Side-chain swaps in an antibody Fv against a recombinase

The target is a recombinase, or possibly one domain of it, with this sequence: MKGKTRTKEEIEFQNRIAGIGCIVCLNNGVENHEVSIHHIDGRTKAGAHFKVLPLCYPHHQLKDNSKPKRWFTLHDNKAEFEREYGTQYELLEQCEGMI

The site is a largely helical, glutamate-rich surface near the C-terminus, together with a helix end and loop from earlier in the chain.

The binder is an antibody Fv that starts as: VH: EVKLVESGGGLVKPGGSLKLSCAASGFTFSFSFMSWVRQTPEKRLEWVATINNAGSVKYSLDSVKGRFTFFRDNARNTLYLQMSSLRSEDTAMYFCSRPITIRMPPYWGQGTLVTVSS VL: DVLMTQTPLSLPVGLGDQASISCRSSQSLVSKYGIIYLEWYLQKPGQSPKLLIYKVSNRLSGVPDRFSGSGSGTDFTLKISRVEAEDLGVYYCFQRVPNSMTFGGGTKLEIK

A model of the two together, with the target as the first chain:
């Protein structure tokens, strides 16, 4: 994964965001802290490292064929993800209020 | 079923103190923002305070800053409002509220009455 | 500190009439990501306020489709297409921009 080097402030922000756990799991009543940081607008635009979501692997990157078919990943099922879980910026504003 | 039950209201003289409590059940309290909202005798609604899920981020009405403190105990599923230096204009029904989220509708308790009068 | 101004303060209607309630903010309610957190509540006598509309125009589940919300920026409207007796009470708009949460002054919907 390539992008601009993060500042101290961006690293601290992302660590606080990750501390929330998966925001989609949380909104469904499940605590899950096995997360990665998803960049809403990629890594290279100004402010990109502040436009991030904490997502578990099944909601973020790859389908897990052992999981129920109704899981939507942001990478593969963006339209379904946003209909079911909220838009990425709605989730970001939620996360910003939580830290 | 979601329940929010406020308590601790009563009659107090100006300059006095009260501590309000809100017992929550029927949802995962530690995942939710919580708010205090009051309704004056004139039926105006005033947002008083909001606290995030962890209790680390707090916002309040400017006129209560320095007089009211608010906090939560996630282990006991309880929200608190500590009021001090009470004034007659603080007379209101005080509601505990869970604001709307993407996944959960809002919920308001029935309120606890605070009357500040000589 | 965002001021929310509701008009009218009192709205007498006949059953079956259309009602329209206006809410105006002292500044834009558009968030930095383009979202408007503007809500409409109804409070009936002896009850706590109940949410009807969120994010300007989205009805909460169970709210009849005769309620509709619209608006942008600073001007917002709640419409009731055919008023029923259960719709009577006081309506409040509410906004939540960062660090500010404000109710409008209320509009009493009542039988004329």

Every structure and outcome here is a computed prediction, and none comes from measurement. Numbering runs sequentially along each chain. Antibody residues are marked heavy-chain or light-chain, and unmarked residues belong to the target. Each trial is compared with the baseline, the best design up to that point.

1. Light-chain Tyr37Leu replaces a CDR-L1 tyrosine that lies against the target's Glu93 and hydrogen-bonds to it. The variant comes out far behind in the prediction and is dropped. The model cannot place it reliably, so there are no new contacts to inspect. Leucine has neither a ring nor a side-chain donor, and probably leaves the carboxylate without a suitable partner.

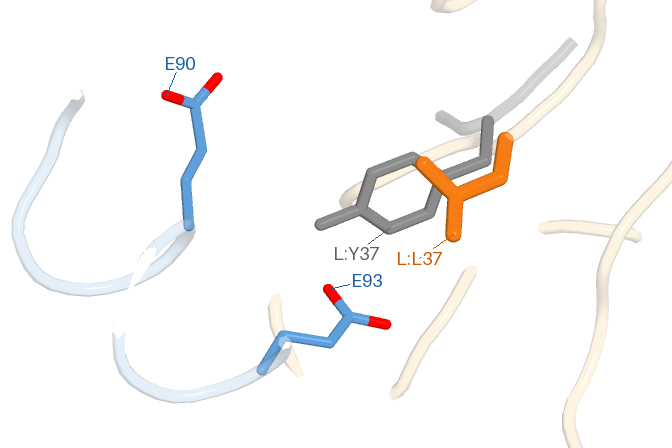
Light-chain Tyr37Leu beside Glu90 and Glu93, with the old side chain gray, the new one orange and target residues blue. In every panel, a dashed line is a polar contact in that particular model; the discussion ignores those that don't recur across predictions.

2. Heavy-chain Arg103Tyr changes a CDR-H3 arginine that touches Asn27, hydrogen-bonds to Asn28 and the Glu84 backbone, and forms a salt bridge with Glu84. It scores about level with the baseline, so arginine stays. The tyrosine rests against Asn27, Asn28 and Tyr85 and bonds to the Tyr85 backbone. Elsewhere, heavy-chain Asn52 and Lys58 gain hydrogen bonds to the target's backbone at Gly97 and Ile99 respectively, while heavy-chain Phe31 loses Val30. The gains may roughly repay the lost salt bridge.

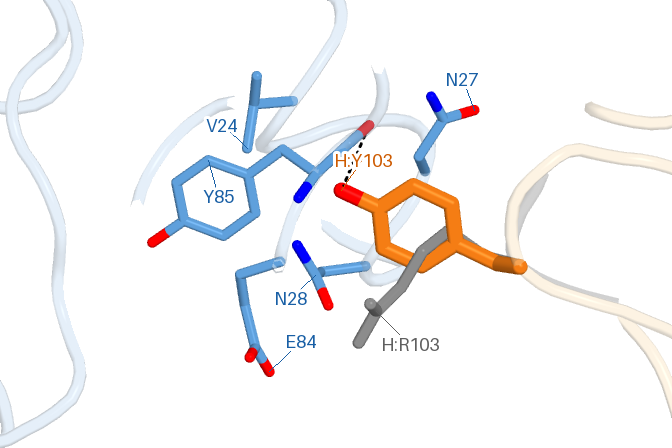
Heavy-chain Arg103Tyr with the target's Asn27, Asn28, Glu84 and Tyr85.

3. Heavy-chain Asn52Gly comes with light-chain Tyr33Glu + Tyr37Trp. The asparagine, in CDR-H2, bonds to the Met98 backbone. Light-chain Tyr33, in CDR-L1, lies across Tyr89, Leu92, Glu93 and Glu96 and hydrogen-bonds to the last, while light-chain Tyr37 holds Glu93. By the model, this variant is much less likely to bind, and it has no dependable pose. Placing a glutamate among target glutamates plausibly causes repulsion, though any of the swaps could contribute.

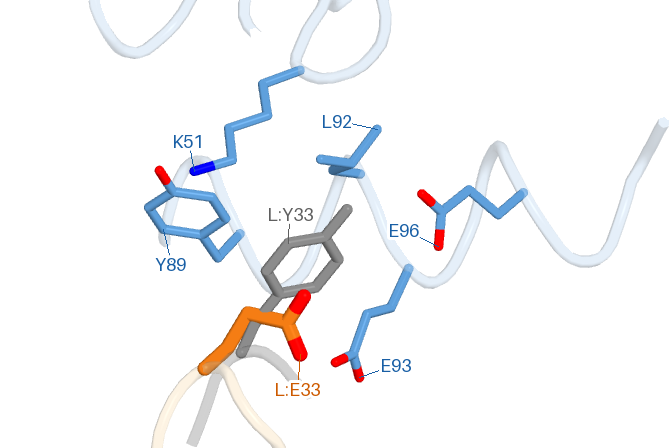
Light-chain Tyr33Glu, laid onto the earlier design's pose, near the target's Tyr89, Leu92, Glu93 and Glu96.

4. Heavy-chain Phe31Glu joins light-chain Tyr33Trp + Ile35Val. The phenylalanine, in CDR-H1, covers Leu26, Gly29, Val30 and Glu31. The tyrosine spans the helix face from Tyr89 to Glu96, and the nearby isoleucine touches Tyr89 and Glu90. The combination scores far below the baseline, with its placement uncertain. An acid beside Glu31 may be unwelcome, and the resized CDR-L1 side chains may fit the helix poorly.

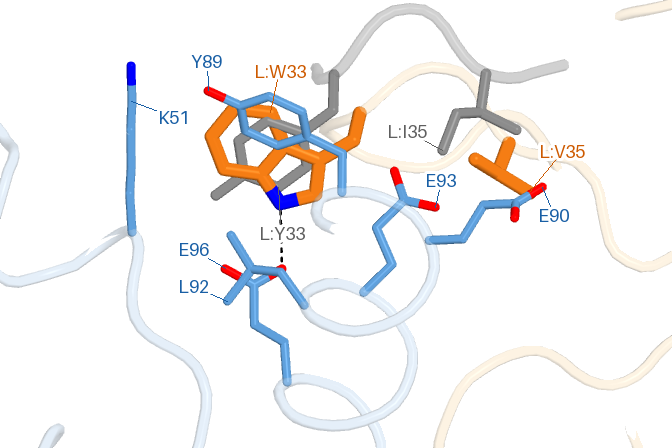
Light-chain Tyr33Trp + Ile35Val with the target's Tyr89, Glu90, Leu92, Glu93 and Glu96.

5. Heavy-chain Thr101Ile alters a CDR-H3 residue that has no persistent contact with the target. It comes out ahead in the prediction and enters the baseline. The isoleucine only grazes Asn27 and Gln94, but heavy-chain Arg103 changes partners. It gives up Asn27, Asn28 and the Glu84 backbone, gaining hydrogen bonds to the backbone of Glu82 and Arg83 and a salt bridge with Glu90. The benefit may therefore be indirect, through the way the loop sits.

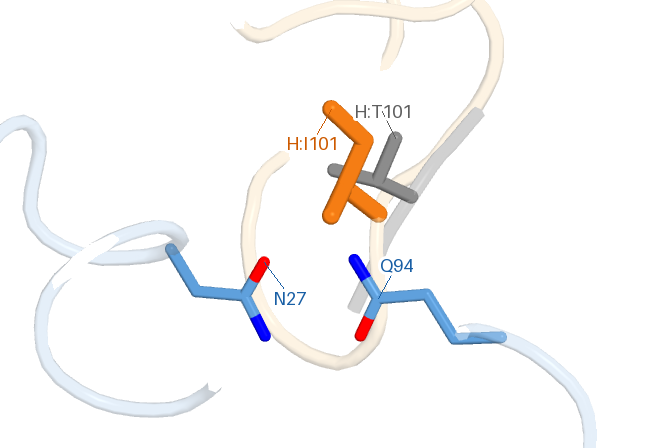
Heavy-chain Thr101Ile with the target's Asn27 and Gln94.

6. Light-chain Ser31Asn lengthens a CDR-L1 side chain that hydrogen-bonds to Glu93. The variant scores above the baseline, and the swap is carried forward. Asparagine bonds to the same glutamate, so the contacts do not explain the gain. Its amide may simply reach the carboxylate with better geometry.

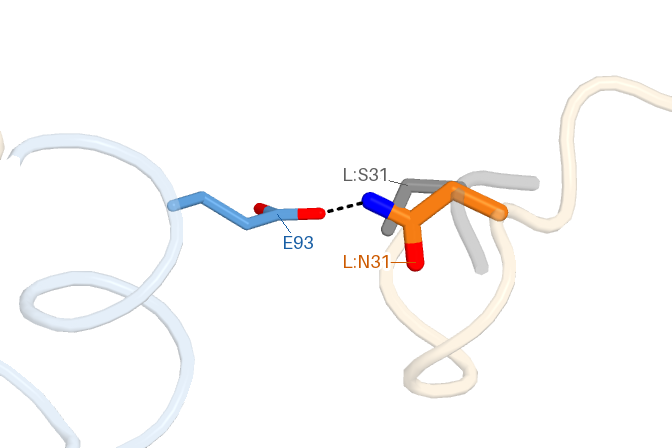
Light-chain Ser31Asn with the target's Glu93.

7. Light-chain Asn31Asp + Tyr33Met + Lys55Arg changes the asparagine bonded to Glu93, the tyrosine that covers the helix and bonds to Glu96, and a CDR-L2 lysine salt-bridged to Glu90. The prediction puts it far behind, without a trustworthy pose. Aspartate turns a donor into a like charge beside Glu93, and methionine lacks the ring and hydroxyl. Both look more suspect than the charge-preserving arginine, but the trial does not separate them.

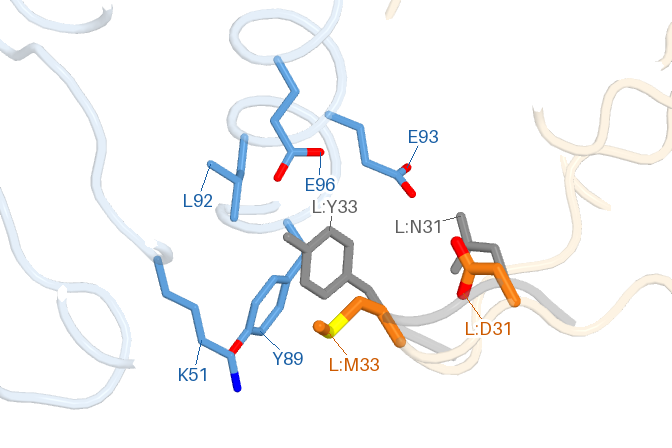
Light-chain Asn31Asp + Tyr33Met, laid onto the earlier design's pose, near the target's Tyr89, Leu92, Glu93 and Glu96.

8. Heavy-chain Ile102Thr accompanies light-chain Tyr33Asp + Tyr37Glu. The CDR-H3 isoleucine sits against Glu90 and Leu91, and the tyrosines bond to Glu96 and Glu93 respectively. The model finds binding much less likely and settles on no clear arrangement. Carboxylates facing an acidic helix are a likely cause, and threonine also offers Leu91 less nonpolar surface.

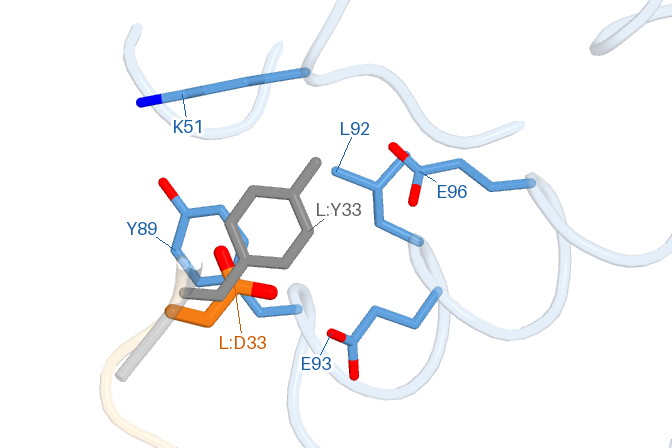
Light-chain Tyr33Asp, laid onto the earlier design's pose, near the target's Tyr89, Leu92, Glu93 and Glu96.

9. Heavy-chain Phe31Ser + Asn53His is paired with light-chain Ile35Val. In the baseline, the phenylalanine touches Leu26, Gly29 and Glu31, the CDR-H2 asparagine leans on Met98, and the isoleucine meets Tyr89 and Glu90. This set scores far below the baseline and cannot be positioned with confidence. Serine and valine both remove packing surface, which could account for the result, although histidine may share the blame.

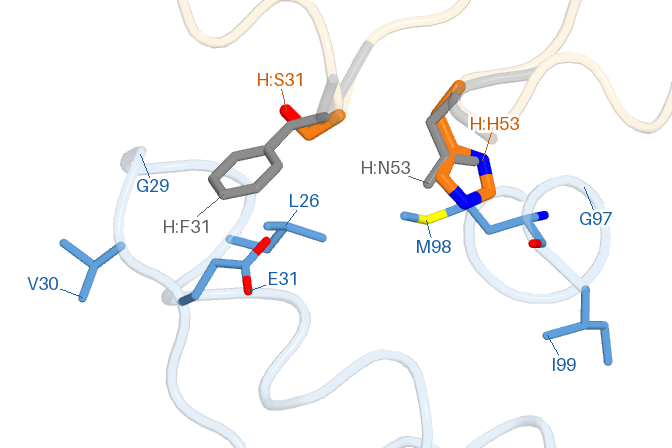
Heavy-chain Phe31Ser + Asn53His with the target's Leu26, Gly29, Val30, Glu31 and Met98.

10. Heavy-chain Thr28Ser + Phe33Ser + Asn52His spans CDR-H1 and CDR-H2. The threonine just brushes Gly29, the phenylalanine lies over Gly97 and Met98, and the asparagine now bonds to the Gly97 backbone. The variant falls far behind in the prediction, leaving no reliable contacts to read. Glycine exposes a flat patch of helix that suits an aromatic ring, so losing the phenylalanine is one reasonable explanation.

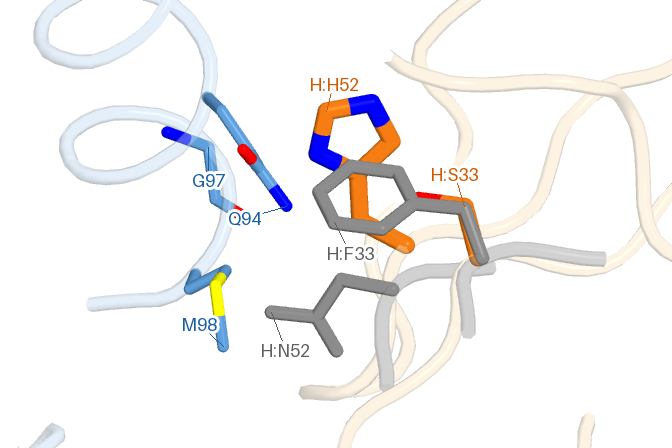
Heavy-chain Phe33Ser + Asn52His with the target's Gln94, Gly97 and Met98.

11. Heavy-chain Ile102Val comes with light-chain Tyr37His + Val97Thr. The isoleucine contacts Glu90 and Leu91, the tyrosine holds Glu93, and the valine, in CDR-L3, makes no lasting target contact. By the model, this design is more likely to bind, and all three swaps join the baseline.

Heavy-chain Val102 keeps the isoleucine's partners and adds Gln94. The histidine preserves both packing and hydrogen bonding with Glu93, while the threonine still has no steady partner. Nearby, heavy-chain Ile101 settles against Gln94, heavy-chain Arg103 against Gly86, and light-chain Tyr33 against Glu96. Smaller side chains may let the helix seat more closely, with histidine supplying the polar ring that leucine lacks. No single swap can take the credit.

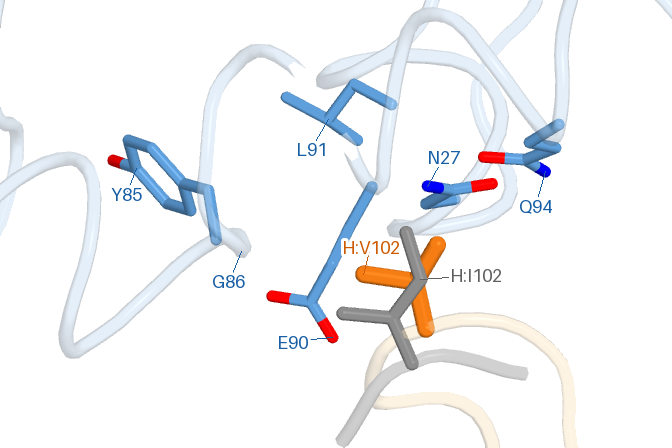
Heavy-chain Ile102Val with the target's Tyr85, Gly86, Glu90, Leu91 and Gln94.

12. Light-chain Asn31Phe + Tyr33Leu + Lys55Asp replaces polar partners of Glu93, Glu96 and Glu90 respectively. It scores far below the baseline, and no convincing pose emerges. Neither hydrophobic side chain can donate a hydrogen bond, and aspartate reverses the charge facing Glu90, so the match to the acidic helix is probably lost.

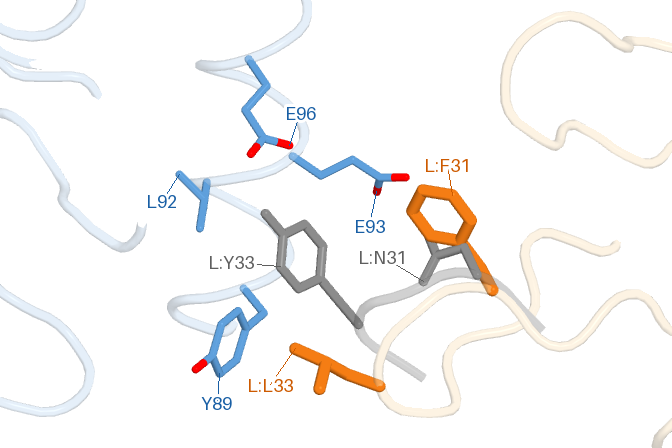
Light-chain Asn31Phe + Tyr33Leu, laid onto the earlier design's pose, near the target's Tyr89, Leu92, Glu93 and Glu96.

13. Heavy-chain Asn52Tyr + Asn53Gln joins light-chain Asn31His. In that order, the asparagines bond to the backbone of Gly97 and Met98, rest on Met98, and bond to Glu93. The variant comes out far behind in the prediction. Tyrosine touches Gly97 but loses the backbone bonds, and glutamine scarcely reaches Met98. Histidine keeps the Glu93 bond and adds packing there, while heavy-chain Arg103 picks up Tyr85. The lost contacts point toward CDR-H2, where larger side chains seem to fit the helix end badly.

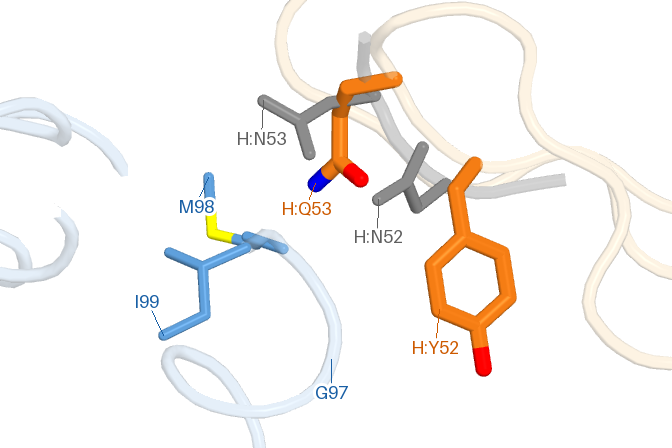
Heavy-chain Asn52Tyr + Asn53Gln with the target's Gly97, Met98 and Ile99.

14. Heavy-chain Phe33Met + Asn53Thr + Arg103Asp changes the ring over Gly97 and Met98, the asparagine on Met98, and the arginine that engages Glu82, Arg83, Gly86 and Glu90. Binding is much less likely, by the model. Methionine retains only Gly97, threonine skims Met98, and aspartate finds no stable partner. Heavy-chain Asn52 gains packing on Met98 but loses its Gly97 bond, and heavy-chain Val102 leaves Leu91. Since neutral tyrosine is tolerated in place of this arginine in the starting design, the trouble may be the added negative charge, together with looser packing at the helix end.

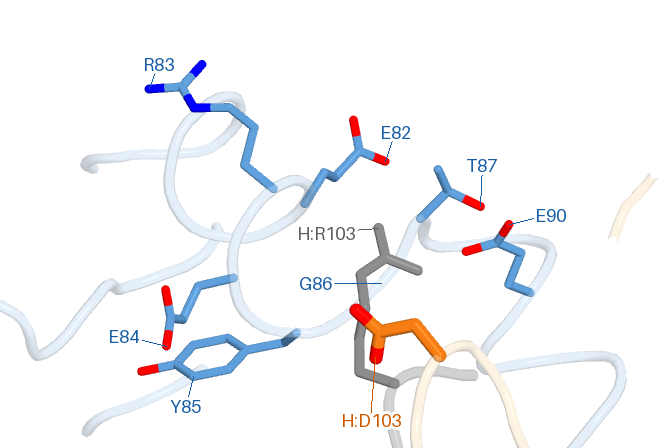
Heavy-chain Arg103Asp with the target's Glu82, Arg83, Glu84, Gly86 and Glu90.

15. Heavy-chain Phe31Met + Asn53Ala accompanies light-chain Tyr33Thr. The phenylalanine covers Leu26 and the Gly29 to Glu31 loop, the asparagine touches Met98, and the tyrosine lies along the helix, bonded to Glu96. The result scores far below the baseline and is set aside, its pose unresolved. Removing aromatic surface from separate parts of the interface probably costs too much packing, though the individual effects are unknown.

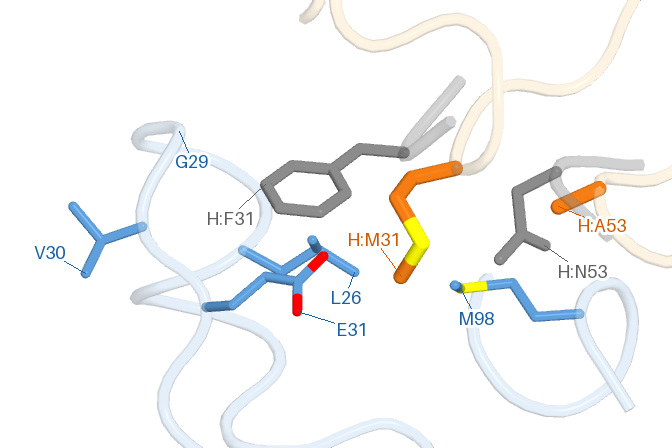
Heavy-chain Phe31Met + Asn53Ala with the target's Leu26, Gly29, Val30, Glu31 and Met98.

The best design is the one from trial 11, carrying heavy-chain Thr101Ile + Ile102Val and light-chain Ser31Asn + Tyr37His + Val97Thr. It comes out far ahead of the start in the prediction, and its interface is modelled with confidence.

Its sequence is: VH: EVKLVESGGGLVKPGGSLKLSCAASGFTFSFSFMSWVRQTPEKRLEWVATINNAGSVKYSLDSVKGRFTFFRDNARNTLYLQMSSLRSEDTAMYFCSRPIIVRMPPYWGQGTLVTVSS VL: DVLMTQTPLSLPVGLGDQASISCRSSQSLVNKYGIIHLEWYLQKPGQSPKLLIYKVSNRLSGVPDRFSGSGSGTDFTLKISRVEAEDLGVYYCFQRTPNSMTFGGGTKLEIK

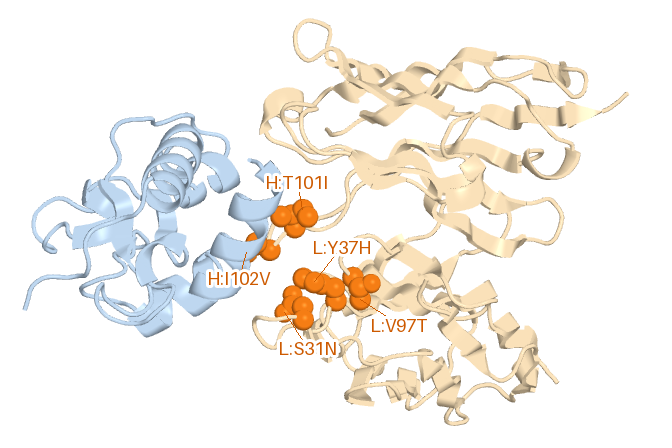
The whole final complex, with the target pale blue, the binder pale orange and the side chains that differ from the start as orange spheres.

Against this target, the predictions favor hydrogen-bond donors and positive charges along the acidic helix. Light-chain Asn31 and His37 serve the target's Glu93, light-chain Lys55 pairs with Glu90, and light-chain Lys32 and Tyr33 meet Glu96. Light-chain Ile35 adds nonpolar packing on Tyr89. Light-chain position 37 appears to want a polar ring, either histidine or tyrosine.

On the heavy chain, they favor branched hydrophobic residues at positions 101 and 102, near the target's Leu91 and Gln94, with heavy-chain Met104 against Asn27. Arginine suits heavy-chain position 103, although tyrosine does about as well in the starting design. Heavy-chain Phe31 and Phe33 supply rings over the target's Gly29 and Gly97, and the compact amides of heavy-chain Asn52 and Asn53 fit the helix end at Met98.

The predictions argue against acids facing the target's glutamates, purely hydrophobic replacements for their polar partners, bulkier residues in CDR-H2, and loss of the aromatic rings. Apart from light-chain Tyr37Leu, these warnings come from combined swaps, so they are firmer as a pattern than as rules for any one position.